Fitting a nanobody to a YbjN domain protein

The surface this nanobody covers is a stretch of beta sheet, a neighbouring helix and the loops around them. It belongs to a YbjN domain-containing protein from Pseudomonadota, and the sequence used may be just one domain of that protein.

The target sequence: MDSSDFIQVSDLRSLDKAIRKLGIEAIEGVENGVPVLTVTIGRTLFMATIHNQCLKLMYRLRESDQPGGVDFSNKWNMYNFMGTLIPFTDGYAMKHETLVSNGIVAGNLKDTLTCFAQSISKFQNEWFTLTT

The starting nanobody, 122 residues long: QVQLAESGGGLVQAGGSLRLSCAASGRAFIIIYQGWFRQAPGKERDFVAGINWDDGDTYYADSVKGRFTITRDNYKNTLYLQMDSLKPEDTAVYYCKGIGQDVPEFESYTVWGQGTLVTVSS

All structures and binding outcomes here were computed, and none was measured. Residues are numbered sequentially along each chain, without an antibody numbering scheme.

In the starting model, the binder's CDR3 loop ran alongside the target strand carrying Arg60 and Arg62, pairing with it backbone to backbone. CDR1 and CDR2 reached the target's Arg43 loop, while several binder side chains, including two framework phenylalanines, gathered around Phe128 on the target's helix. A script chose the changes, and each mutant was built on and compared with the best design so far, called the working design.

With p.Asp54Glu in place, the binder was predicted to bind the target about as before. In CDR2, Asp54 had rested against the target's Gly42 and Arg43 and hydrogen-bonded to the Arg43 backbone. Glutamate, with the same charge and one more carbon, kept the contacts but lost the bond, which suggests that this bond contributed little. The aspartate stayed.

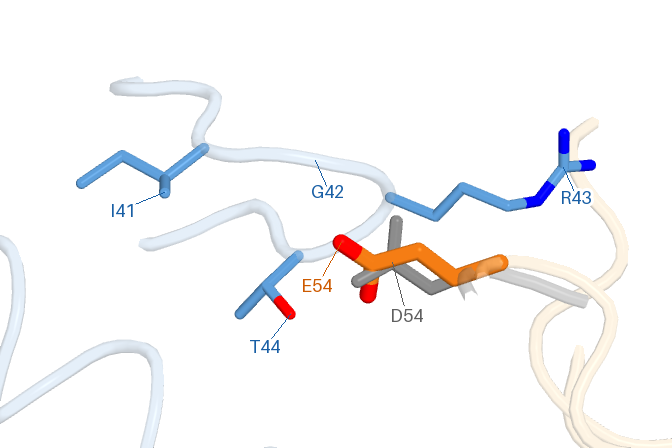
The p.Asp54Glu change beside the target's Gly42 and Arg43, with the old side chain in gray, the new one in orange and target residues in blue. In every panel, a dashed line is a polar contact in that particular model; the discussion ignores those that don't recur across predictions.

Predicted binding after p.Phe106Leu deteriorated. Phe106 of CDR3 had lain on the target's sheet against Glu31, Phe46, Met47 and Met58, and with leucine there the binder could not be placed reliably. Leucine is hydrophobic too, so this largely nonpolar patch probably needed the size or flat face of the ring. The change was dropped.

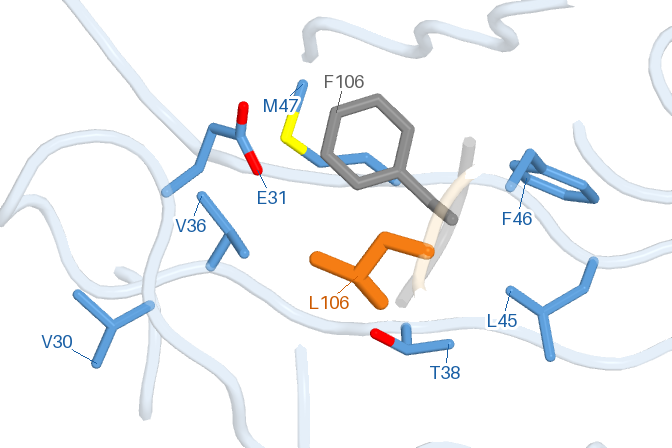
The p.Phe106Leu change near the target's Glu31, Phe46 and Met47.

The computed affinity of p.Tyr33Ile + p.Gly98Pro came out behind the working design. Tyr33 of CDR1 had touched the target's Gln124, Asn125 and Phe128, with a hydrogen bond to Asn125, while Gly98 of CDR3 only grazed Phe128. The mutant gave no dependable complex. Isoleucine cannot make that side-chain bond and proline restricts a backbone that glycine leaves free, but this result alone could not separate the two. Neither was kept.

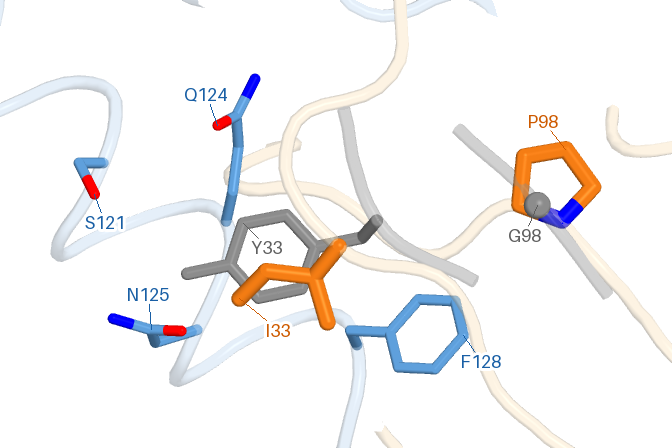
The p.Tyr33Ile + p.Gly98Pro mutant laid onto the earlier design's pose, with the target's Gln124, Asn125 and Phe128.

The p.Phe106Gln + p.Glu107Asp mutant was expected to bind less strongly than the working design, and its position on the target was uncertain. It put a polar amide where the ring had been and shortened the CDR3 acid that had formed a salt bridge with the target's Arg62. Losing the ring could have been enough, judging by the leucine result, though the aspartate was not tested alone. Both were discarded.

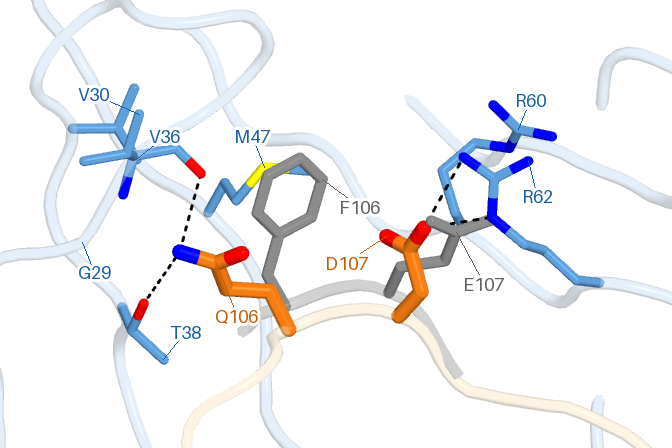
The p.Phe106Gln + p.Glu107Asp changes near the target's Met47, Arg60 and Arg62.

The p.Glu107Val mutant was predicted to be a better binder than the working design. Valine gave up the salt bridge to the target's Arg62 but still lay against both Arg60 and Arg62. Arginine has a hydrocarbon stem that a nonpolar neighbour can cover, and beta-branched valine favors strand conformations, so either property may have outweighed an exposed charge pair. This became the working design.

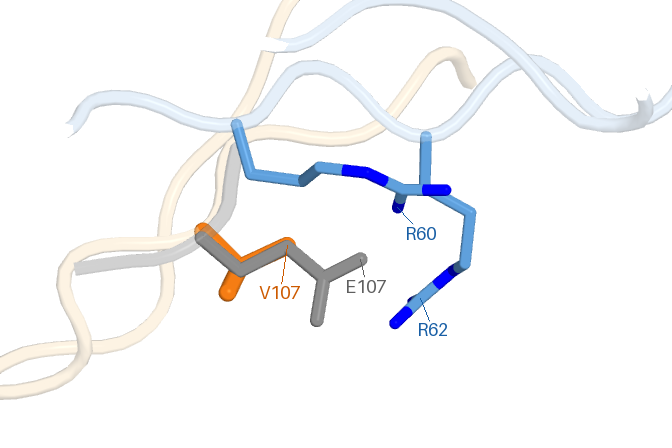
The p.Glu107Val change beside the target's Arg60 and Arg62.

Once p.Pro104Gly + p.Tyr109Asp + p.Thr110Val was introduced, the binder was modelled as binding more tightly. All three sit in CDR3. Gly104 kept proline's backbone hydrogen bond to the target's Thr38 but lost a contact with Ile27. Asp109 formed a salt bridge with the target's Arg62, which tyrosine had hardly reached. Val110 gave up threonine's hydrogen bond to the target's Glu63, kept the backbone pairing with Arg62, and added Leu61 to its contacts with Glu63 and Trp127.

Nearby, the binder's Ile99 gained a contact with the target's Leu61, and its Trp112 a hydrogen bond to Glu63. A new charge pair and a better hydrophobic fit are both plausible reasons for the gain, but no single change can be credited. All three were carried forward.

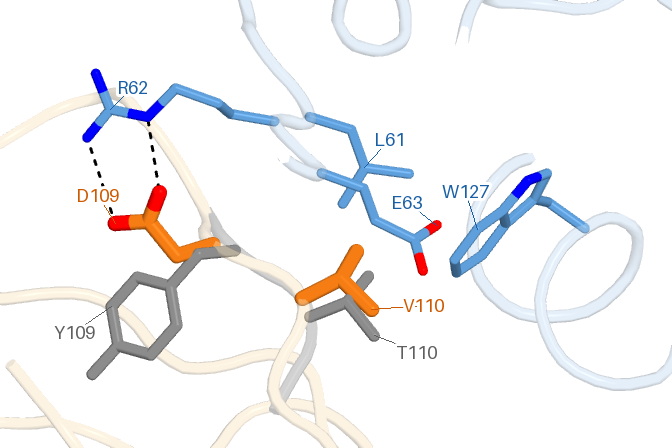
The p.Tyr109Asp and p.Thr110Val changes with the target's Leu61, Arg62, Glu63 and Trp127.

Modelled binding after p.Tyr33Lys + p.Gly35Val + p.Asn52Tyr weakened. Lys33 hydrogen-bonded to the target's Asn125 and, like tyrosine, touched Phe128. Val35 also met Phe128, which glycine had only skimmed, while position 52 in CDR2 traded a faint contact with Ser121 for one with Asn125. However, the binder's Ile30 and Ile31 lost their hold on the target's Arg43, and its Phe47 left Phe128. The added bulk may have shifted the binder on the helix, and the set was rejected.

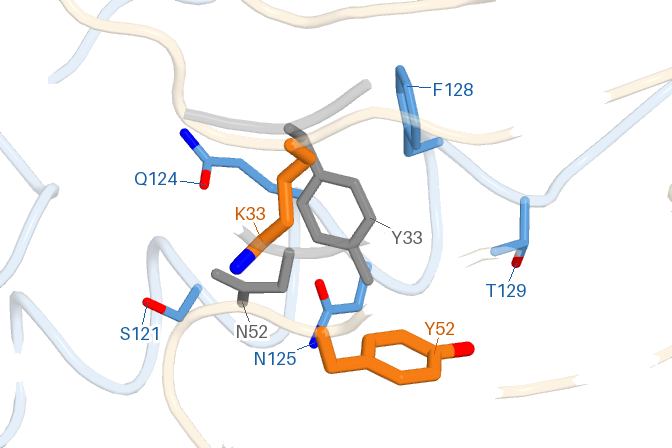
The p.Tyr33Lys and p.Asn52Tyr changes with the target's Ser121, Asn125 and Phe128.

The predicted affinity of p.Phe106His + p.Val110Phe fell far behind the working design, and no trustworthy binding geometry emerged. Histidine offered the target's methionine-lined patch a smaller, more polar ring. Phenylalanine needed much more room than valine had taken beside the target's Leu61, Glu63 and Trp127. Either could have unsettled CDR3, and neither was kept.

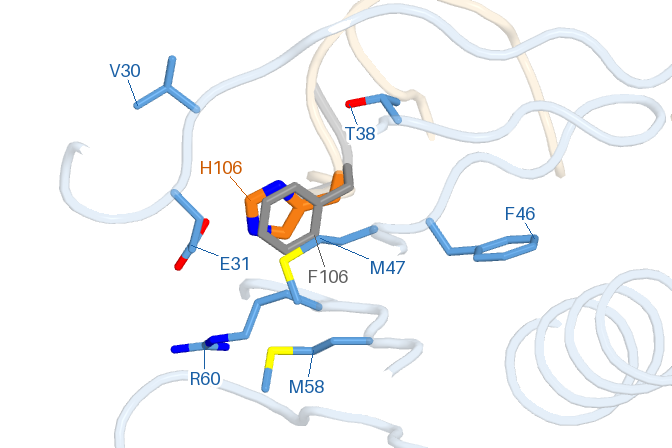
The p.Phe106His change among the target's Glu31, Phe46, Met47 and Met58.

The p.Tyr59Trp + p.Val110Ile mutant was computed to bind less strongly than the working design. Locally, little changed: the binder's Trp59 in CDR2 still touched the target's Asn125, and Ile110 kept all of valine's partners. Elsewhere, the binder's Phe37 gained a contact with the target's Thr131, but Trp53 and Asp54 loosened their grip on the target's Arg43, and Lys97 lost the target's Trp127. The two larger side chains may have nudged the interface, though the contacts do not show which mattered. The working design stood.

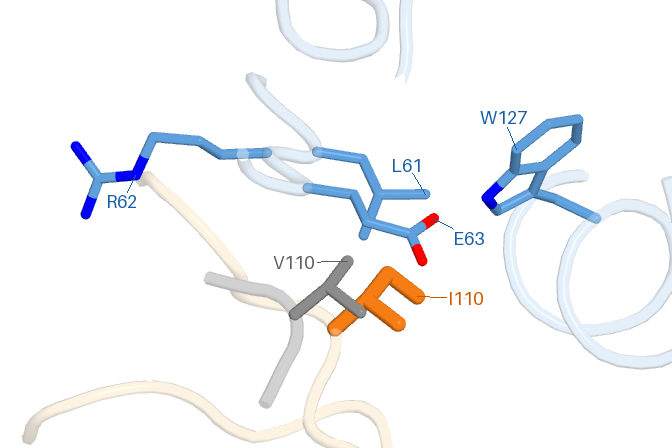
The p.Val110Ile change beside the target's Leu61, Glu63 and Trp127.

The p.Trp53Phe + p.Tyr59Arg + p.Ile99Trp mutant was predicted to be a much worse binder than the working design, with no reliable placement. In CDR2, Trp53 had leaned on the target's Arg43 and Tyr59 on its Asn125. Ile99 of CDR3 had sat between sheet and helix, among the target's Leu61, Gln124, Trp127 and Phe128. Tryptophan might have overfilled that space, but the smaller ring at 53 and the new charge at 59 could also have contributed. All three were dropped.

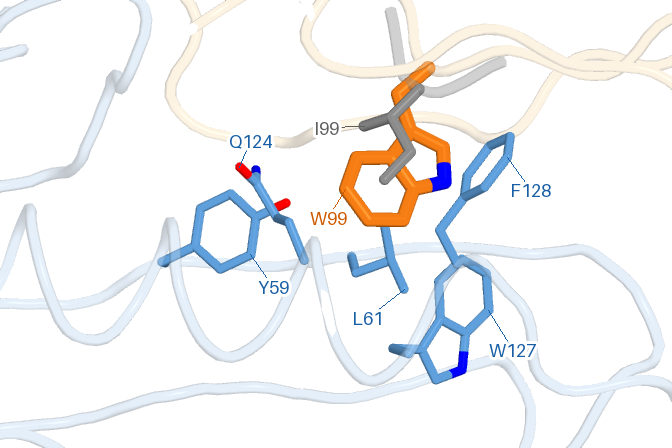
The p.Ile99Trp change among the target's Leu61, Gln124, Trp127 and Phe128.

With p.Tyr33Asp + p.Val107Ala + p.Ser108Glu, the binder was expected to hold the target far more loosely, and the complex was too uncertain to read. Aspartate put a charge where tyrosine had met the target's Phe128, and alanine trimmed the side chain covering its two strand arginines. Glutamate replaced a small CDR3 serine that had hydrogen-bonded to the target's Tyr59 and paired with the backbone of Arg60 and Arg62. Each was a plausible liability, and none went forward.

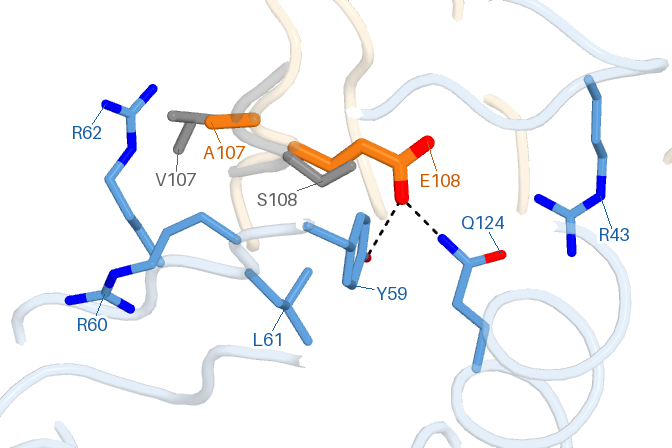
The p.Val107Ala and p.Ser108Glu changes near the target's Tyr59, Arg60 and Arg62.

Computed binding after p.Lys97Glu deteriorated sharply. Lys97, at the base of CDR3, had lain against the target's Trp127 and Phe128, and the mutant could not be positioned with confidence. Lysine's long stem and positive tip suit aromatic rings and the exposed carbonyls at a helix end, whereas a shorter, negative side chain probably suited neither. The lysine stayed.

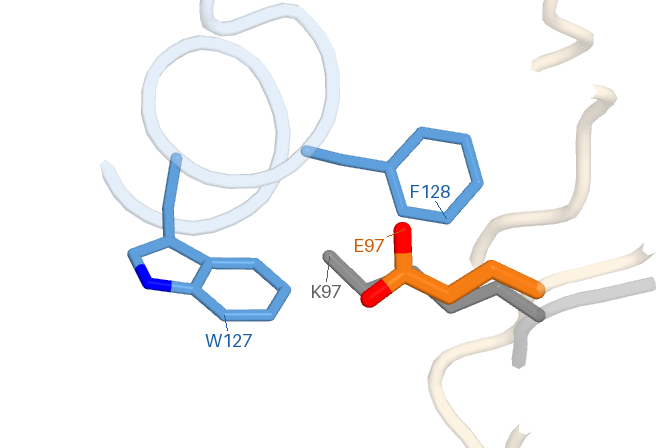
The p.Lys97Glu change beside the target's Trp127 and Phe128.

The modelled affinity of p.Gly104Pro + p.Ser108Arg came out far behind the working design. Arg108 kept the backbone pairing and lost serine's hydrogen bond to the target's Tyr59, but it touched Leu61 and bonded to Gln124 and the Arg43 backbone. Pro104 lost the bond to the target's Thr38. The binder's Ile30 and Trp53 came away from the target's Arg43, although Ile32 moved in. Since earlier designs had accommodated Pro104, crowding by the arginine seems the likelier cause, despite its new bonds. Both changes were discarded.

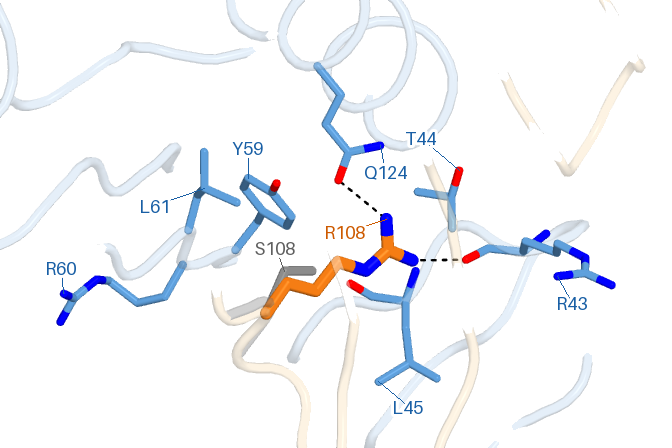
The p.Ser108Arg change with the target's Arg43, Tyr59, Leu61 and Gln124.

The p.Gly35Ser mutant was predicted to bind about as strongly as the working design. Serine in CDR1 made fuller contact with the target's Phe128, but the binder's Phe37 and Phe47 both lost that ring. Among the gains, the binder's Tyr59 reached Phe128 and its Asp54 formed a salt bridge with the target's Arg43. The exchanges apparently balanced out, and glycine was retained.

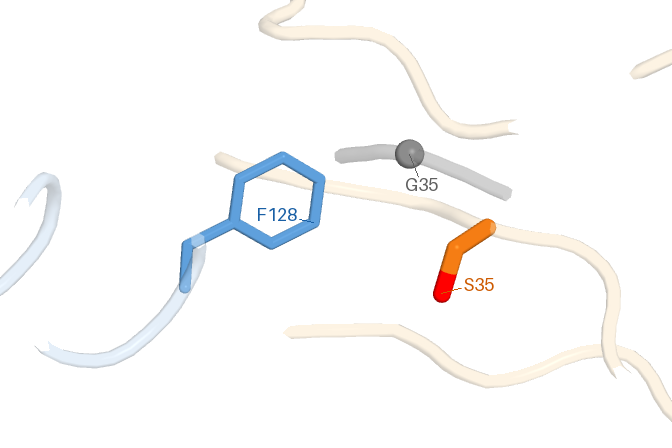
The p.Gly35Ser change beside the target's Phe128.

The p.Gly98Tyr mutant was a worse binder than the working design in the prediction. Glycine had brushed the target's Phe128, and tyrosine found no lasting partner at all. The binder's neighbouring Ile99 lost the target's Gln124, and Asp54 lost its bond to the Arg43 backbone. The cost was probably indirect, through the shape of CDR3, and the change was dropped.

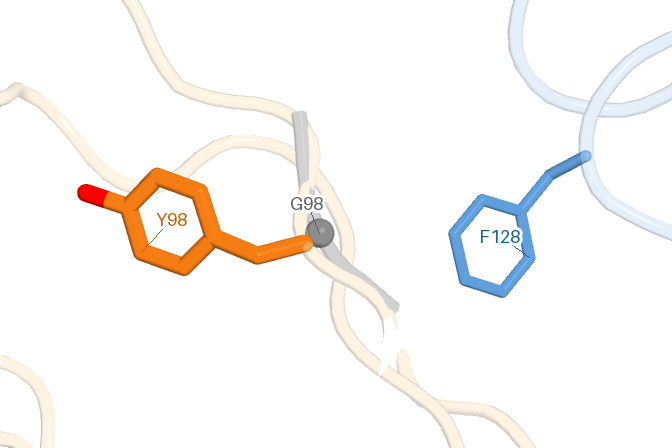
The p.Gly98Tyr change near the target's Phe128.

Once p.Gly98Trp + p.Ile99Met + p.Val110Tyr was made, the binder was computed to bind far more loosely, with no convincing fit to the target. Large rings replaced the glycine and the valine, and a flexible methionine replaced the branched isoleucine beside the target's Leu61 and Trp127. The result matched earlier losses involving bulk at 98 and 110, without isolating any change. The working design was unchanged.

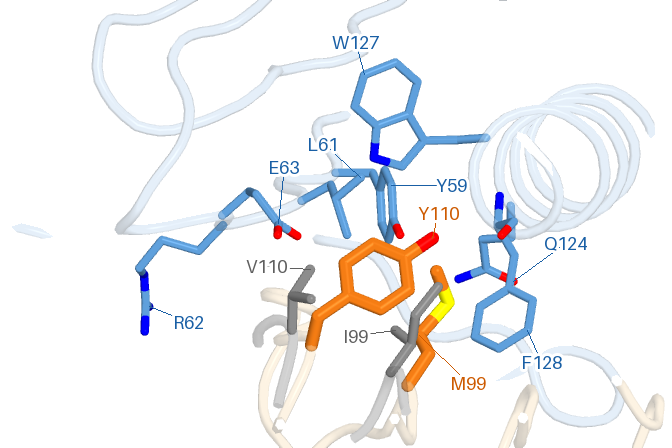
The p.Ile99Met and p.Val110Tyr changes near the target's Leu61, Trp127 and Phe128.

Predicted binding after p.Tyr33Met + p.Glu105Ser improved greatly. Met33 kept tyrosine's contacts with the target's Asn125 and Phe128 and added Gln124. Ser105 in CDR3, like the glutamate before it, scarcely reached the target's Thr38 and Leu45. The binder's framework Asp46 gained a hydrogen bond to the target's Thr131, while Trp53 and Asp54 lost theirs to Arg43. Methionine may have fitted the helix more closely, and removing an acid may also have helped, but the contacts do not fully explain so large a gain. The pair entered the working design.

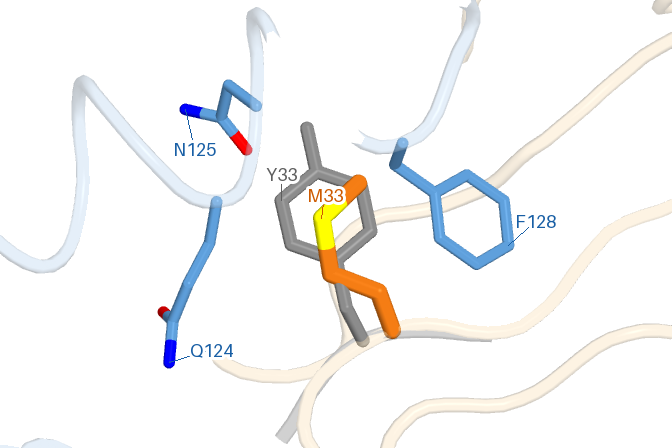
The p.Tyr33Met change against the target's Gln124, Asn125 and Phe128.

The expected affinity of p.Met33Ile came out about even with the working design. Isoleucine touched the same target residues, Gln124, Asn125 and Phe128, so either medium-sized nonpolar side chain seemed to serve. That pointed to proline as the likelier problem in p.Tyr33Ile + p.Gly98Pro, although the surrounding sequence had changed since then. Methionine stayed.

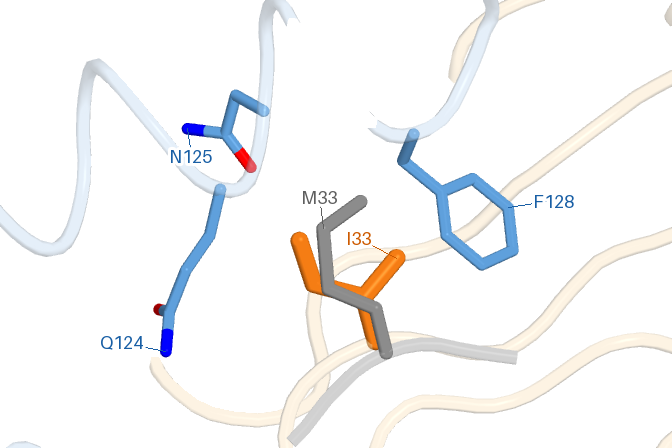
The p.Met33Ile change against the target's Gln124, Asn125 and Phe128.

The best design overall carried p.Tyr33Met + p.Pro104Gly + p.Glu105Ser + p.Glu107Val + p.Tyr109Asp + p.Thr110Val. It had a confidently modelled interface and was predicted to bind far better than the starting nanobody.

Its sequence: QVQLAESGGGLVQAGGSLRLSCAASGRAFIIIMQGWFRQAPGKERDFVAGINWDDGDTYYADSVKGRFTITRDNYKNTLYLQMDSLKPEDTAVYYCKGIGQDVGSFVSDVVWGQGTLVTVSS

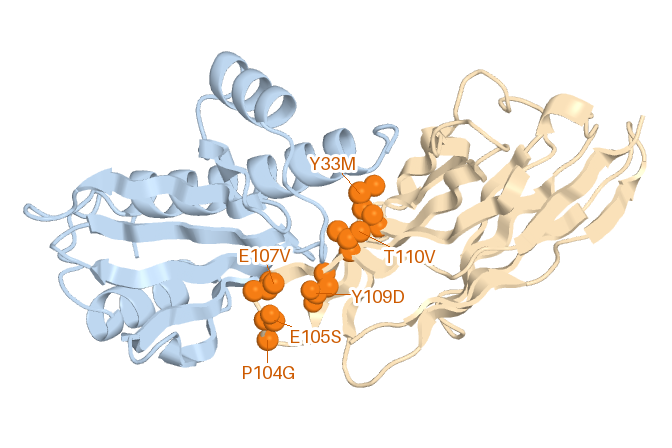
The whole final complex, with the target in pale blue, the binder in pale orange and the side chains that differ from the start as orange spheres.

On this target, the predictions favor a CDR3 that pairs with the backbone of Arg60 and Arg62. Along that loop, they favor phenylalanine at binder position 106 for the patch around the target's Met47 and Met58, and valine at 107 over the arginines. The preferred set also included a small serine at 108, aspartate at 109 for the target's Arg62 and a compact valine at 110, though these were only changed in combinations.

At the target's helix, the predictions favor surrounding Trp127 and Phe128 with the binder's Lys97 and Ile99, helped at Phe128 by the framework phenylalanines and a methionine or isoleucine at 33. Hydrogen bonds to the target's Arg43 loop looked more dispensable. The changes to avoid, by these predictions, are losing phenylalanine at 106, reversing the charge at 97, replacing the glycine at 98 with something bulky and, less certainly, enlarging the side chains at 99, 108 or 110.